# Reshaping an antibody paratope against the RNA-binding protein KhpA

The target is KhpA, a small RNA-binding protein from Clostridia; the sequence below may be one domain of it. Proteins of its KH family typically grip RNA with the help of a short glycine-flanked loop, seen here as Gly-Arg-Asn-Gly.

Target, KhpA: MEQLLLDIAKALVDYPDQVSVSSRMSEDGGMMVLELSVAPEDMGKVIGRNGKIARALRSVIKAASIHNSLRCTLEII

The binder is an antibody Fv, a heavy variable domain (prefix H:) paired with a light one (prefix L:). Residues without a prefix belong to KhpA. Numbering runs sequentially along each chain, so it differs from the usual antibody schemes.

Starting antibody: VH: EVQLVESGGGLVQPGGSLRLSCAASGFTDDFDNAHWVRQAPGKGLEWVAGIDTDVDETYYADSVKGRFTISADTSKNTAYLQMNSLRAEDTAVYYCARVGDYSYGQFAYWGQGTLVTVSS VL: DIQMTQSPSSLSASVGDRVTITCRASQDIRHWLAWYQQKPGKAPKLLISWAVVLQSGVPSRFSGSGSGTDFTLTISSLQPEDFATYYCQQVRELPTTFGQGTKVEIK

A model of the two together, with the target as the first chain:
Amino acid sequence: MEQLLLDIAKALVDYPDQVSVSSRMSEDGGMMVLELSVAPEDMGKVIGRNGKIARALRSVIKAASIHNSLRCTLEII
Amino acid sequence: EVQLVESGGGLVQPGGSLRLSCAASGFTDDFDNAHWVRQAPGKGLEWVAGIDTDVDETYYADSVKGRFTISADTSKNTAYLQMNSLRAEDTAVYYCARVGDYSYGQFAYWGQGTLVTVSS
Amino acid sequence: DIQMTQSPSSLSASVGDRVTITCRASQDIRHWLAWYQQKPGKAPKLLISWAVVLQSGVPSRFSGSGSGTDFTLTISSLQPEDFATYYCQQVRELPTTFGQGTKVEIK
């Protein structure tokens, strides 16, 4: 999961060496939260206009999480 | 070249209704968002309402929830703000705004505003 | 709701001065902040997105910094056209909220 998101995000941004992905459990313990960090200059490239890219990324993560029997969500920090 | 033009402002009594329009022109992208931000005379900016036509969702500030309704006609590139049960504190210049290409909630495009005055 | 507090409320400065305006969020908003300039009788103009990203057509004397709860807008050498009111805005959550504004006046 983390590597998939990392690879996609690096392809979208101008500063791929500043892309990092970490994971944590949600406060209720029911979901893994993937945290994507990019250079501030690249925030718009992973969010997209009106959130369109972020929604696409969440859809890919949701599809991959079902395949791996995981409950995952995405936060962009 | 891109332009947002508000219309429909005016003088109205407390408890009255008014409908604002925001016509967009010169944009090459689909009409997927619009927002209303108001500014009372001599005061700061207050976000009022937003619409996302891609997911058919509307959002409101608590101060206007239940009284104001945002809508859009994407075939006309136009958003609307229906304002009911108007109060004196709704007196403001109402701006139409839209997010930019690499923005989420950060408004790159603004109209020049339309004045709404709620007074007896 | 996230409250945004700007400091100072107003300032007087001369052309060529370095001007610093601060904005504090009541809770962590990461880099999800914008800065606007507004001149009397005009709509706001977006200067900076994502706390630090200068918008196209905005002079390089404008810069933004900060993350989390504390943010700064800096004008490195104030020009006559920079006398205006400046607003910060958080976009981390709805309702999106603005600071109360900082008026920059000519001395």
């Amino acid at each position: 999961m983390e590597q998939l998101l990392l690879d996609i995000a690096k392809a979208l941004v101008d500063y791929p060496d500043q892309v990092s992905v970490s994971s944590r459990m949600s406060e209720d313990g029911g979901m893994m939260v993937l945290e994507l960090s990019v250079a501030p200059e690249d925030m718009g490239k992973v969010i997209g206009r009106n959130g369109k890219i972020a929604r696409a990324l969440r859809s890919v993560i949701k599809a991959a999480s079902i395949h791996n029997s995981l409950r995952c969500t995405l936060e962009i920090i | 070249e891109v332009q947002l033009v508000e219309s429909g402002g005016g003088l109205v009594q407390p408890g009255g209704s008014l409908r604002l329009s925001c016509a967009a022109s010169g944009f090459t992208d689909d009409f997927d968002n619009a927002h209303w931000v108001r500014q009372a005379p001599g005061k700061g900016l207050e976000w009022v309402a937003g619409i996302d036509t891609d997911v058919d969702e509307t959002y409101y500030a608590d101060s206007v929830k239940g009284r104001f309704t945002i809508s859009a006609d994407t075939s006309k590139n136009t958003a609307y703000l229906q304002m009911n049960s108007l109060r004196a504190e709704d007196t403001a210049v109402y701006y139409c705004a839209r997010v930019g290409d690499y923005s989420y909630g950060q408004f790159a495009y603004w109209g020049q505003g339309t004045l709404v005055t709620v007074s007896s | 709701d996230i409250q945004m507090t700007q400091s100072p409320s107003s300032l007087s400065a001369s052309v060529g001065d370095r001007v610093t305006i601060t904005c504090r969020a009541s809770q962590d908003i990461r880099h999800w902040l914008a800065w606007y300039q507004q001149k009397p009788g005009k709509a706001p103009k977006l200067l900076i997105s994502w706390a630090v990203v200068l918008q196209s057509g905005v002079p390089s004397r404008f810069s933004g910094s900060g993350s989390g709860t504390d943010f700064t807008l800096t004008i490195s050498s104030l020009q006559p056209e920079d006398f205006a009111t400046y607003y910060c805005q958080q976009v981390r959550e709805l309702p999106t909220t603005f600071g109360q504004g900082t008026k920059v006046e000519i001395k």

The site has two characters. The loop of Gly48, Arg49, Asn50 and Gly51, with Lys52 and Arg55 on the helix after it, is polar and rich in positive charge. Beside it lies a greasier surface: Pro40, Met43 and Ile47 on helices, and Ile76 and Ile77 near the chain's end, with Glu75 adding a negative charge.

The starting antibody divides the work accordingly. Its heavy chain brings aspartates to the basic side: H:Asp29 and H:Asp32 pair with Arg49, H:Asp32 and H:Asp54 with Lys52, and H:Asp52 with Arg55. Its light chain lays L:Trp32 and L:Trp50 over Met43 and Ile47, while L:Arg30 pairs with Glu75.

Every structure here is modelled, and every verdict on binding is computed from those models, not measured at the bench.

## Glutamate in place of H:Asp52, isoleucine in place of H:Tyr102

The first mutant carries two mutations. H:Asp52, in CDR-H2, hydrogen-bonds to Asn50 and forms a salt bridge with Arg55. H:Tyr102, in CDR-H3, lies against Gly44 and Lys45.

Together, the mutations are predicted to make the antibody bind KhpA worse, so the starting antibody remains the current lead. Neither new side chain is placed reliably in the model, so the contacts cannot explain the result. Glutamate keeps the charge but is longer, and isoleucine gives up an aromatic ring; either change could be to blame.

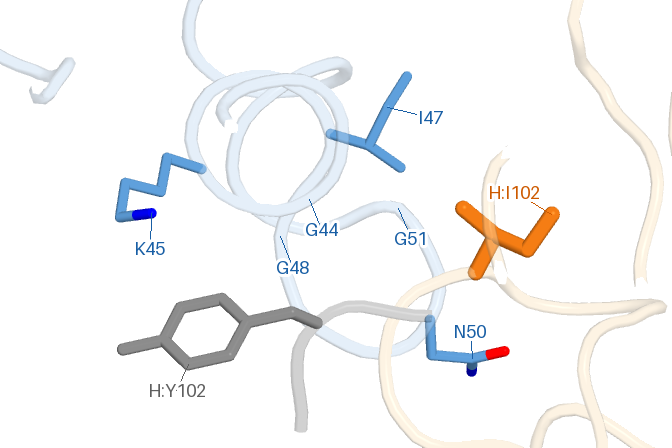
Isoleucine in place of H:Tyr102, laid onto the earlier pose near Gly44, Lys45, Ile47 and Asn50, with the old side chain gray, the new one orange and the target's residues blue. Dashes in these pictures mark polar contacts in a single prediction; the text follows the consensus of the predictions, so the two can differ.

## Tyrosine in place of H:Asp101

H:Asp101 sits in CDR-H3, where its backbone hydrogen-bonds to the backbone of Arg49.

When tyrosine is introduced into the current lead, predicted binding holds steady, and the lead is unchanged. Tyrosine makes only marginal contact with Arg49, and H:Val99 loses its touch on Asn50. On the light chain, L:Trp32 now reaches Ile76, and L:Val53 meets Pro40 and Glu41. These gains may offset the losses.

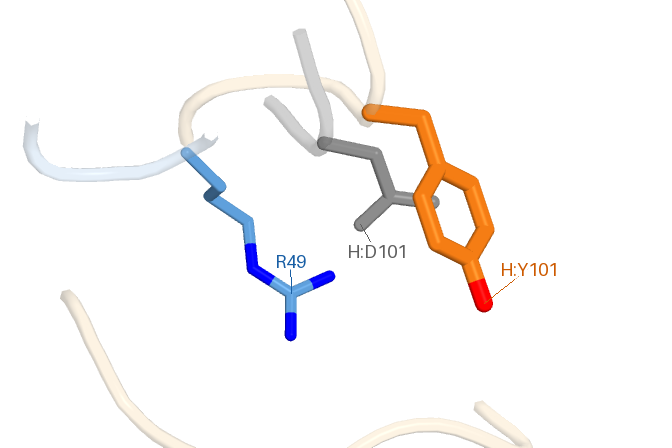
Tyrosine in place of H:Asp101, beside Arg49.

## Histidine in place of H:Val99

H:Val99, also in CDR-H3, rests against Asn50. Its side chain is purely hydrophobic, facing a polar residue.

After this mutation, the antibody is predicted to hold on to KhpA far more tightly than the current lead does, and the mutant becomes the new lead. Histidine still lies against Asn50 and now hydrogen-bonds to it as well. H:Asp54 also gains a hydrogen bond to Asn50, although H:Asp52 loses its salt bridge with Arg55. The likely reason is polarity: histidine can satisfy a polar neighbor in a way valine cannot.

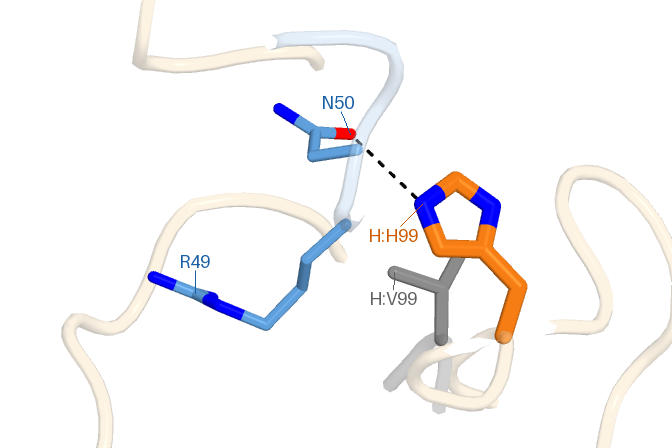
Histidine in place of H:Val99, with Arg49 and Asn50.

## Lysine in place of H:Asn33

H:Asn33 is in CDR-H1, among the aspartates. In the current lead it makes only slight contact with Asn50.

Predicted binding after this mutation is weaker, and the lead stays as it was. The modelled pose shifts, and lysine finds no lasting contact on the target. H:Asp32 loses its salt bridge with Arg49, while H:Asp101 gains one. Charge offers a plausible reason: lysine adds a positive group to a region where KhpA already presents Arg49 and Lys52.

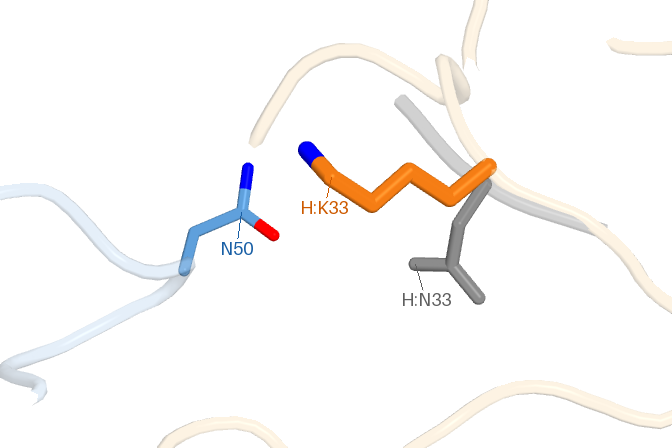
Lysine in place of H:Asn33, with the old binder laid onto the new pose near Asn50.

## Serine in place of H:Tyr104, methionine in place of L:Arg30

H:Tyr104, in CDR-H3, covers Ile47, Asn50 and Gly51. L:Arg30, in CDR-L1, lies along Ile77; in the current lead its salt bridge with Glu75 is no longer seen.

Following both mutations, the modelled complex shows impaired binding, and the lead is kept. Serine only grazes Ile47 and Gly51, whereas methionine still covers Ile77. L:His31 also comes away from Pro40. Serine is probably too small to replace tyrosine's broad aromatic surface, but the pairing leaves the blame unproven.

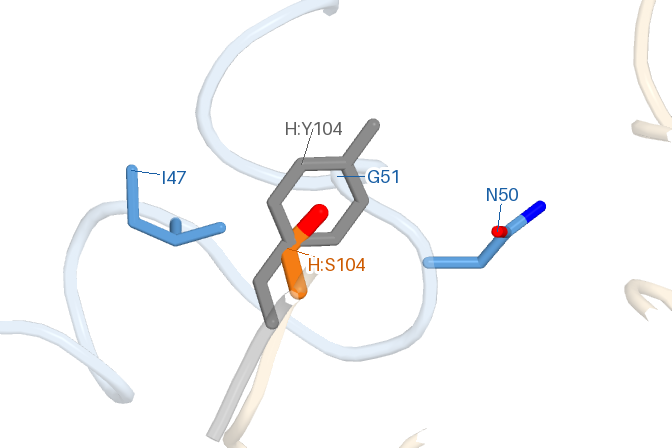
Serine in place of H:Tyr104, near Ile47, Asn50 and Gly51.

## Threonine in place of H:Asp52, valine in place of L:Arg30

In the current lead, H:Asp52 hydrogen-bonds to Asn50, and L:Arg30 again lies along Ile77.

The prediction for this mutant is that the two mutations make it bind the target much worse, so the lead does not change. Threonine touches Asn50 but no longer hydrogen-bonds to it, and valine keeps the contact with Ile77. Nearby, H:Asp32 loses its salt bridge with Lys52, and H:Asp54 loses its own with Arg55. Removing a negative charge from this basic neighborhood may contribute, though the two mutations are not separated here.

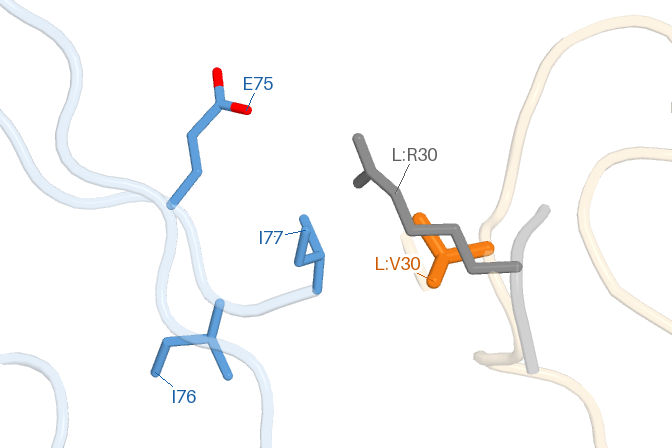
Valine in place of L:Arg30, with Glu75, Ile76 and Ile77.

## Tyrosine in place of L:Arg30, arginine in place of L:Glu93

Here L:Arg30, still against Ile77, changes along with L:Glu93 in CDR-L3, which has no lasting contact with KhpA.

When both mutations are introduced into the current lead, predicted binding improves greatly, and the mutant becomes the new lead. Tyrosine keeps the contact with Ile77, and L:Arg93 lightly meets Glu75. Elsewhere, L:Arg92 hydrogen-bonds to the backbone of Ile76, L:Trp32 reaches Ile76, and H:Asp52 regains its salt bridge with Arg55. An aromatic ring suits greasy Ile77, and arginine suits Glu75 better than glutamate does, but this mutant cannot say which mutation matters more.

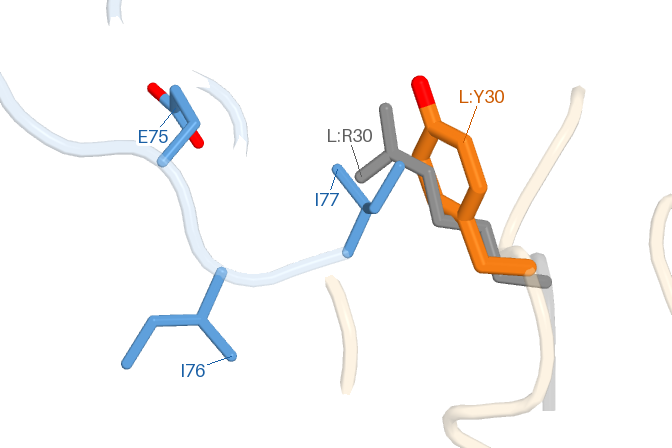
Tyrosine in place of L:Arg30, with Glu75, Ile76 and Ile77.

## Tyrosine in place of H:Asp52

H:Asp52 now changes alone. In the current lead it has both its hydrogen bond to Asn50 and its salt bridge with Arg55.

After this mutation, the antibody is predicted to hold on to KhpA far more loosely than the current lead does, and the lead stands. The model does not place the tyrosine reliably, so its new contacts are unknown. What is certain is that tyrosine is bulkier and lacks the negative charge that aspartate offers Arg55, which may well be the reason.

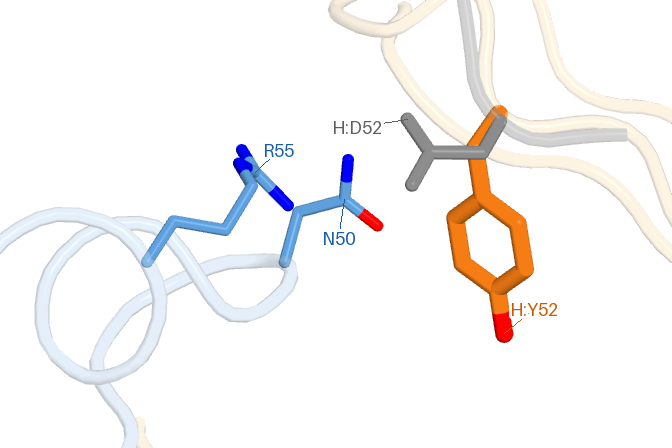
Tyrosine in place of H:Asp52, laid onto the earlier pose beside Asn50 and Arg55.

## Phenylalanine in place of H:Asp101

H:Asp101 returns, this time in a lead where it only skims Gly48 and Arg49.

Predicted binding after this mutation is about the same, and the lead is unchanged. Phenylalanine lies against Arg49, a fuller contact than aspartate made, yet no benefit is predicted. One reading is that the ring's added contact merely makes up for the lost negative charge.

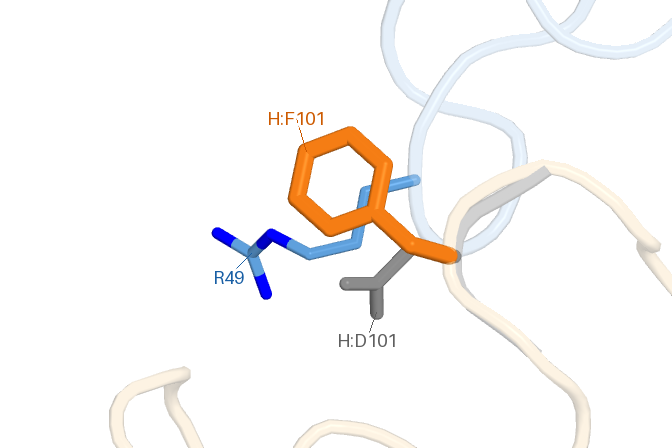
Phenylalanine in place of H:Asp101, beside Arg49.

## Leucine in place of H:Asp30

H:Asp30, in CDR-H1, hydrogen-bonds to Arg49 through its own backbone, not its side chain.

Following this mutation, the modelled complex shows essentially unchanged binding, and the lead remains. Leucine's backbone makes the same hydrogen bond. That fits the outcome: a contact made by the backbone can survive a complete change of side chain.

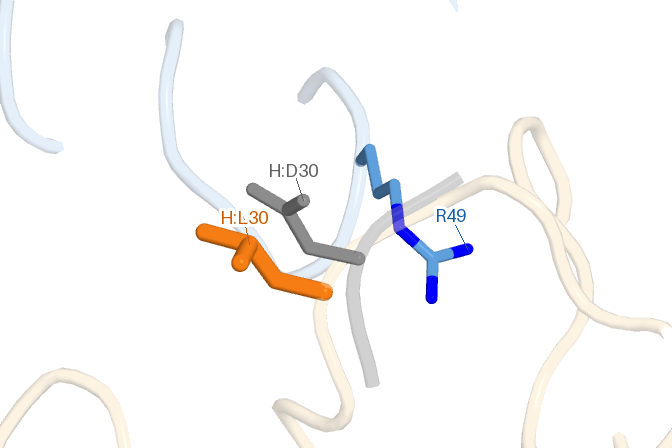
Leucine in place of H:Asp30, beside Arg49.

## Glycine in place of H:Tyr104, isoleucine in place of L:Trp50

Two large aromatic residues change at once. H:Tyr104 covers Ile47, Asn50 and Gly51, and L:Trp50, in CDR-L2, covers Met43 and Ile47.

The prediction is that these mutations make the antibody bind KhpA much worse, so the lead is kept. Neither new residue is placed with confidence. The probable cause is lost surface: glycine has no side chain to offer, and isoleucine is smaller than tryptophan and not aromatic. How the loss divides between them is unknown.

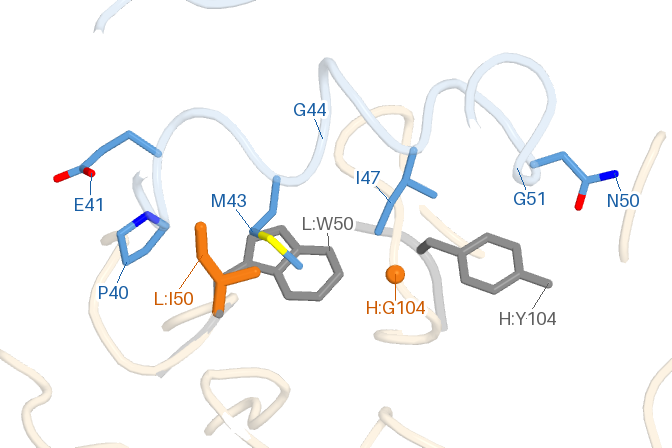
Glycine in place of H:Tyr104 and isoleucine in place of L:Trp50, laid onto the earlier pose around Met43, Ile47, Asn50 and Gly51.

## Serine in place of L:Arg93

L:Arg93, introduced together with L:Tyr30, makes a light contact with Glu75.

When serine is introduced into the current lead, predicted binding holds steady, and the lead keeps its arginine. Serine has no lasting contact with the target. The arginine's touch on Glu75 therefore seems to be worth little, which hints that L:Tyr30 carried more of the earlier gain.

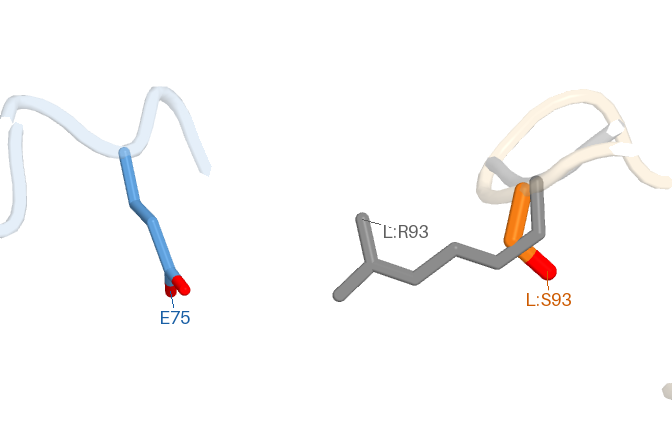
Serine in place of L:Arg93, near Glu75.

## Valine in place of H:His99, arginine in place of L:Tyr30

This mutant restores the starting residue at two positions. H:His99 hydrogen-bonds to Asn50 and lies against it, and L:Tyr30 covers Ile77.

After both mutations, the antibody is predicted to hold on to KhpA far more loosely than the current lead does, and the lead stays. Valine still touches Asn50 but makes no hydrogen bond. L:Arg30 regains its salt bridge with Glu75, while L:Arg92 loses its own with that residue. Two positive side chains may be competing for one negative partner, so the regained bridge need not be a net gain.

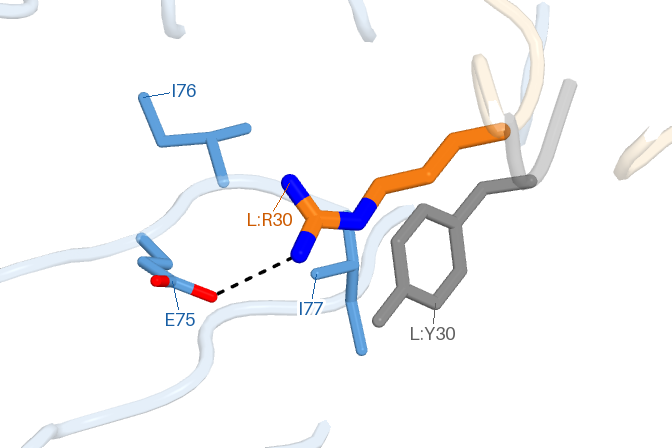
Arginine in place of L:Tyr30, with Glu75, Ile76 and Ile77.

## Tyrosine in place of H:His99, phenylalanine in place of L:Leu33

H:His99 has the same contacts with Asn50 as before. L:Leu33, in CDR-L1, has no lasting contact with KhpA.

Predicted binding after the two mutations is stronger, and the mutant becomes the new lead. The contacts do not readily explain this. Tyrosine only brushes Asn50, L:Phe33 does not settle on the target, and H:Asp52 loses its salt bridge with Arg55. The one gain is a hydrogen bond from L:Trp32 to the backbone of Ile76. Credit cannot be divided between the two mutations.

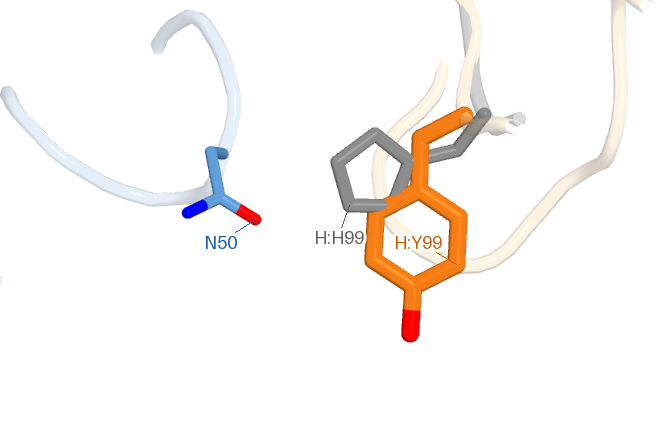
Tyrosine in place of H:His99, beside Asn50.

## Tyrosine in place of H:Asp30, phenylalanine in place of L:His31

H:Asp30 makes slight contact with Arg49, and L:His31, in CDR-L1, lies against Pro40.

Following these mutations, the modelled complex shows essentially unchanged binding, and the lead stands. Tyrosine lightly meets Arg49 and Lys52, and phenylalanine keeps the contact with Pro40. One flat aromatic ring has replaced another against a proline, which may be why little changes there.

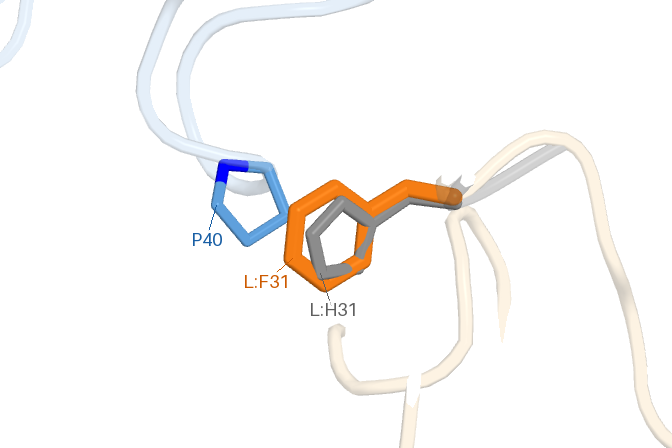
Phenylalanine in place of L:His31, against Pro40.

## The final lead

The best design overall is the mutant with H:Tyr99 and L:Phe33, which also carries L:Tyr30 and L:Arg93. It is predicted to bind far better than the starting antibody.

Final antibody: VH: EVQLVESGGGLVQPGGSLRLSCAASGFTDDFDNAHWVRQAPGKGLEWVAGIDTDVDETYYADSVKGRFTISADTSKNTAYLQMNSLRAEDTAVYYCARYGDYSYGQFAYWGQGTLVTVSS VL: DIQMTQSPSSLSASVGDRVTITCRASQDIYHWFAWYQQKPGKAPKLLISWAVVLQSGVPSRFSGSGSGTDFTLTISSLQPEDFATYYCQQVRRLPTTFGQGTKVEIK

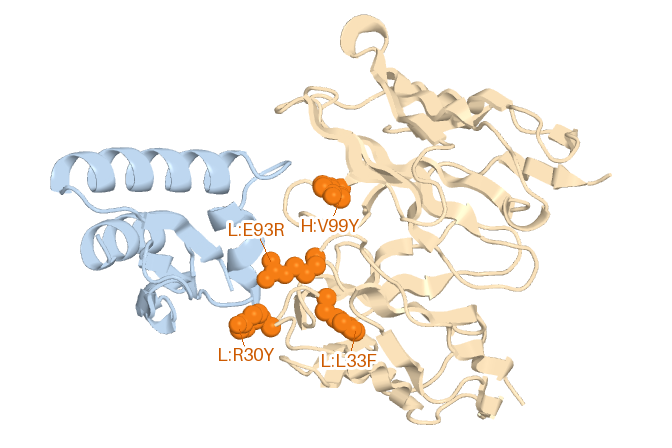
The whole final complex, with KhpA pale blue, the antibody pale orange, and the side chains that differ from the start shown as orange spheres.

## What this site wants from a binder

On the basic side, the predictions favor negative charge in the right places. H:Asp52 is the clearest case: tyrosine alone is predicted to be very costly there, and glutamate and threonine each appear in weaker mutants, though with a second mutation. In the final model, H:Asp29, H:Asp32 and H:Asp54 also pair with Arg49, Lys52 or Arg55, but they were never varied. Added positive charge looks unwise, as lysine at H:Asn33 suggests.

Not every aspartate matters equally. H:Asp101 accepts tyrosine or phenylalanine, and H:Asp30 accepts leucine, with little predicted change.

Facing Asn50, the predictions favor a polar ring over valine at position H:99. Histidine's advantage is isolated; tyrosine's further gain is shared with L:Phe33.

On the greasy side, they favor broad aromatic surfaces. H:Tyr104 and L:Trp50 are best kept large, although neither was tested alone. Tyrosine at L:30 looks better than arginine over Ile77, again from paired mutations, while L:His31 can probably become phenylalanine. Near Glu75, L:Arg92 supplies a useful-looking positive charge, and L:93 appears free to be arginine or serine.

The broader lesson is that counting contacts is not enough. A regained salt bridge accompanied a much weaker prediction, and the last gain came with few new contacts to explain it.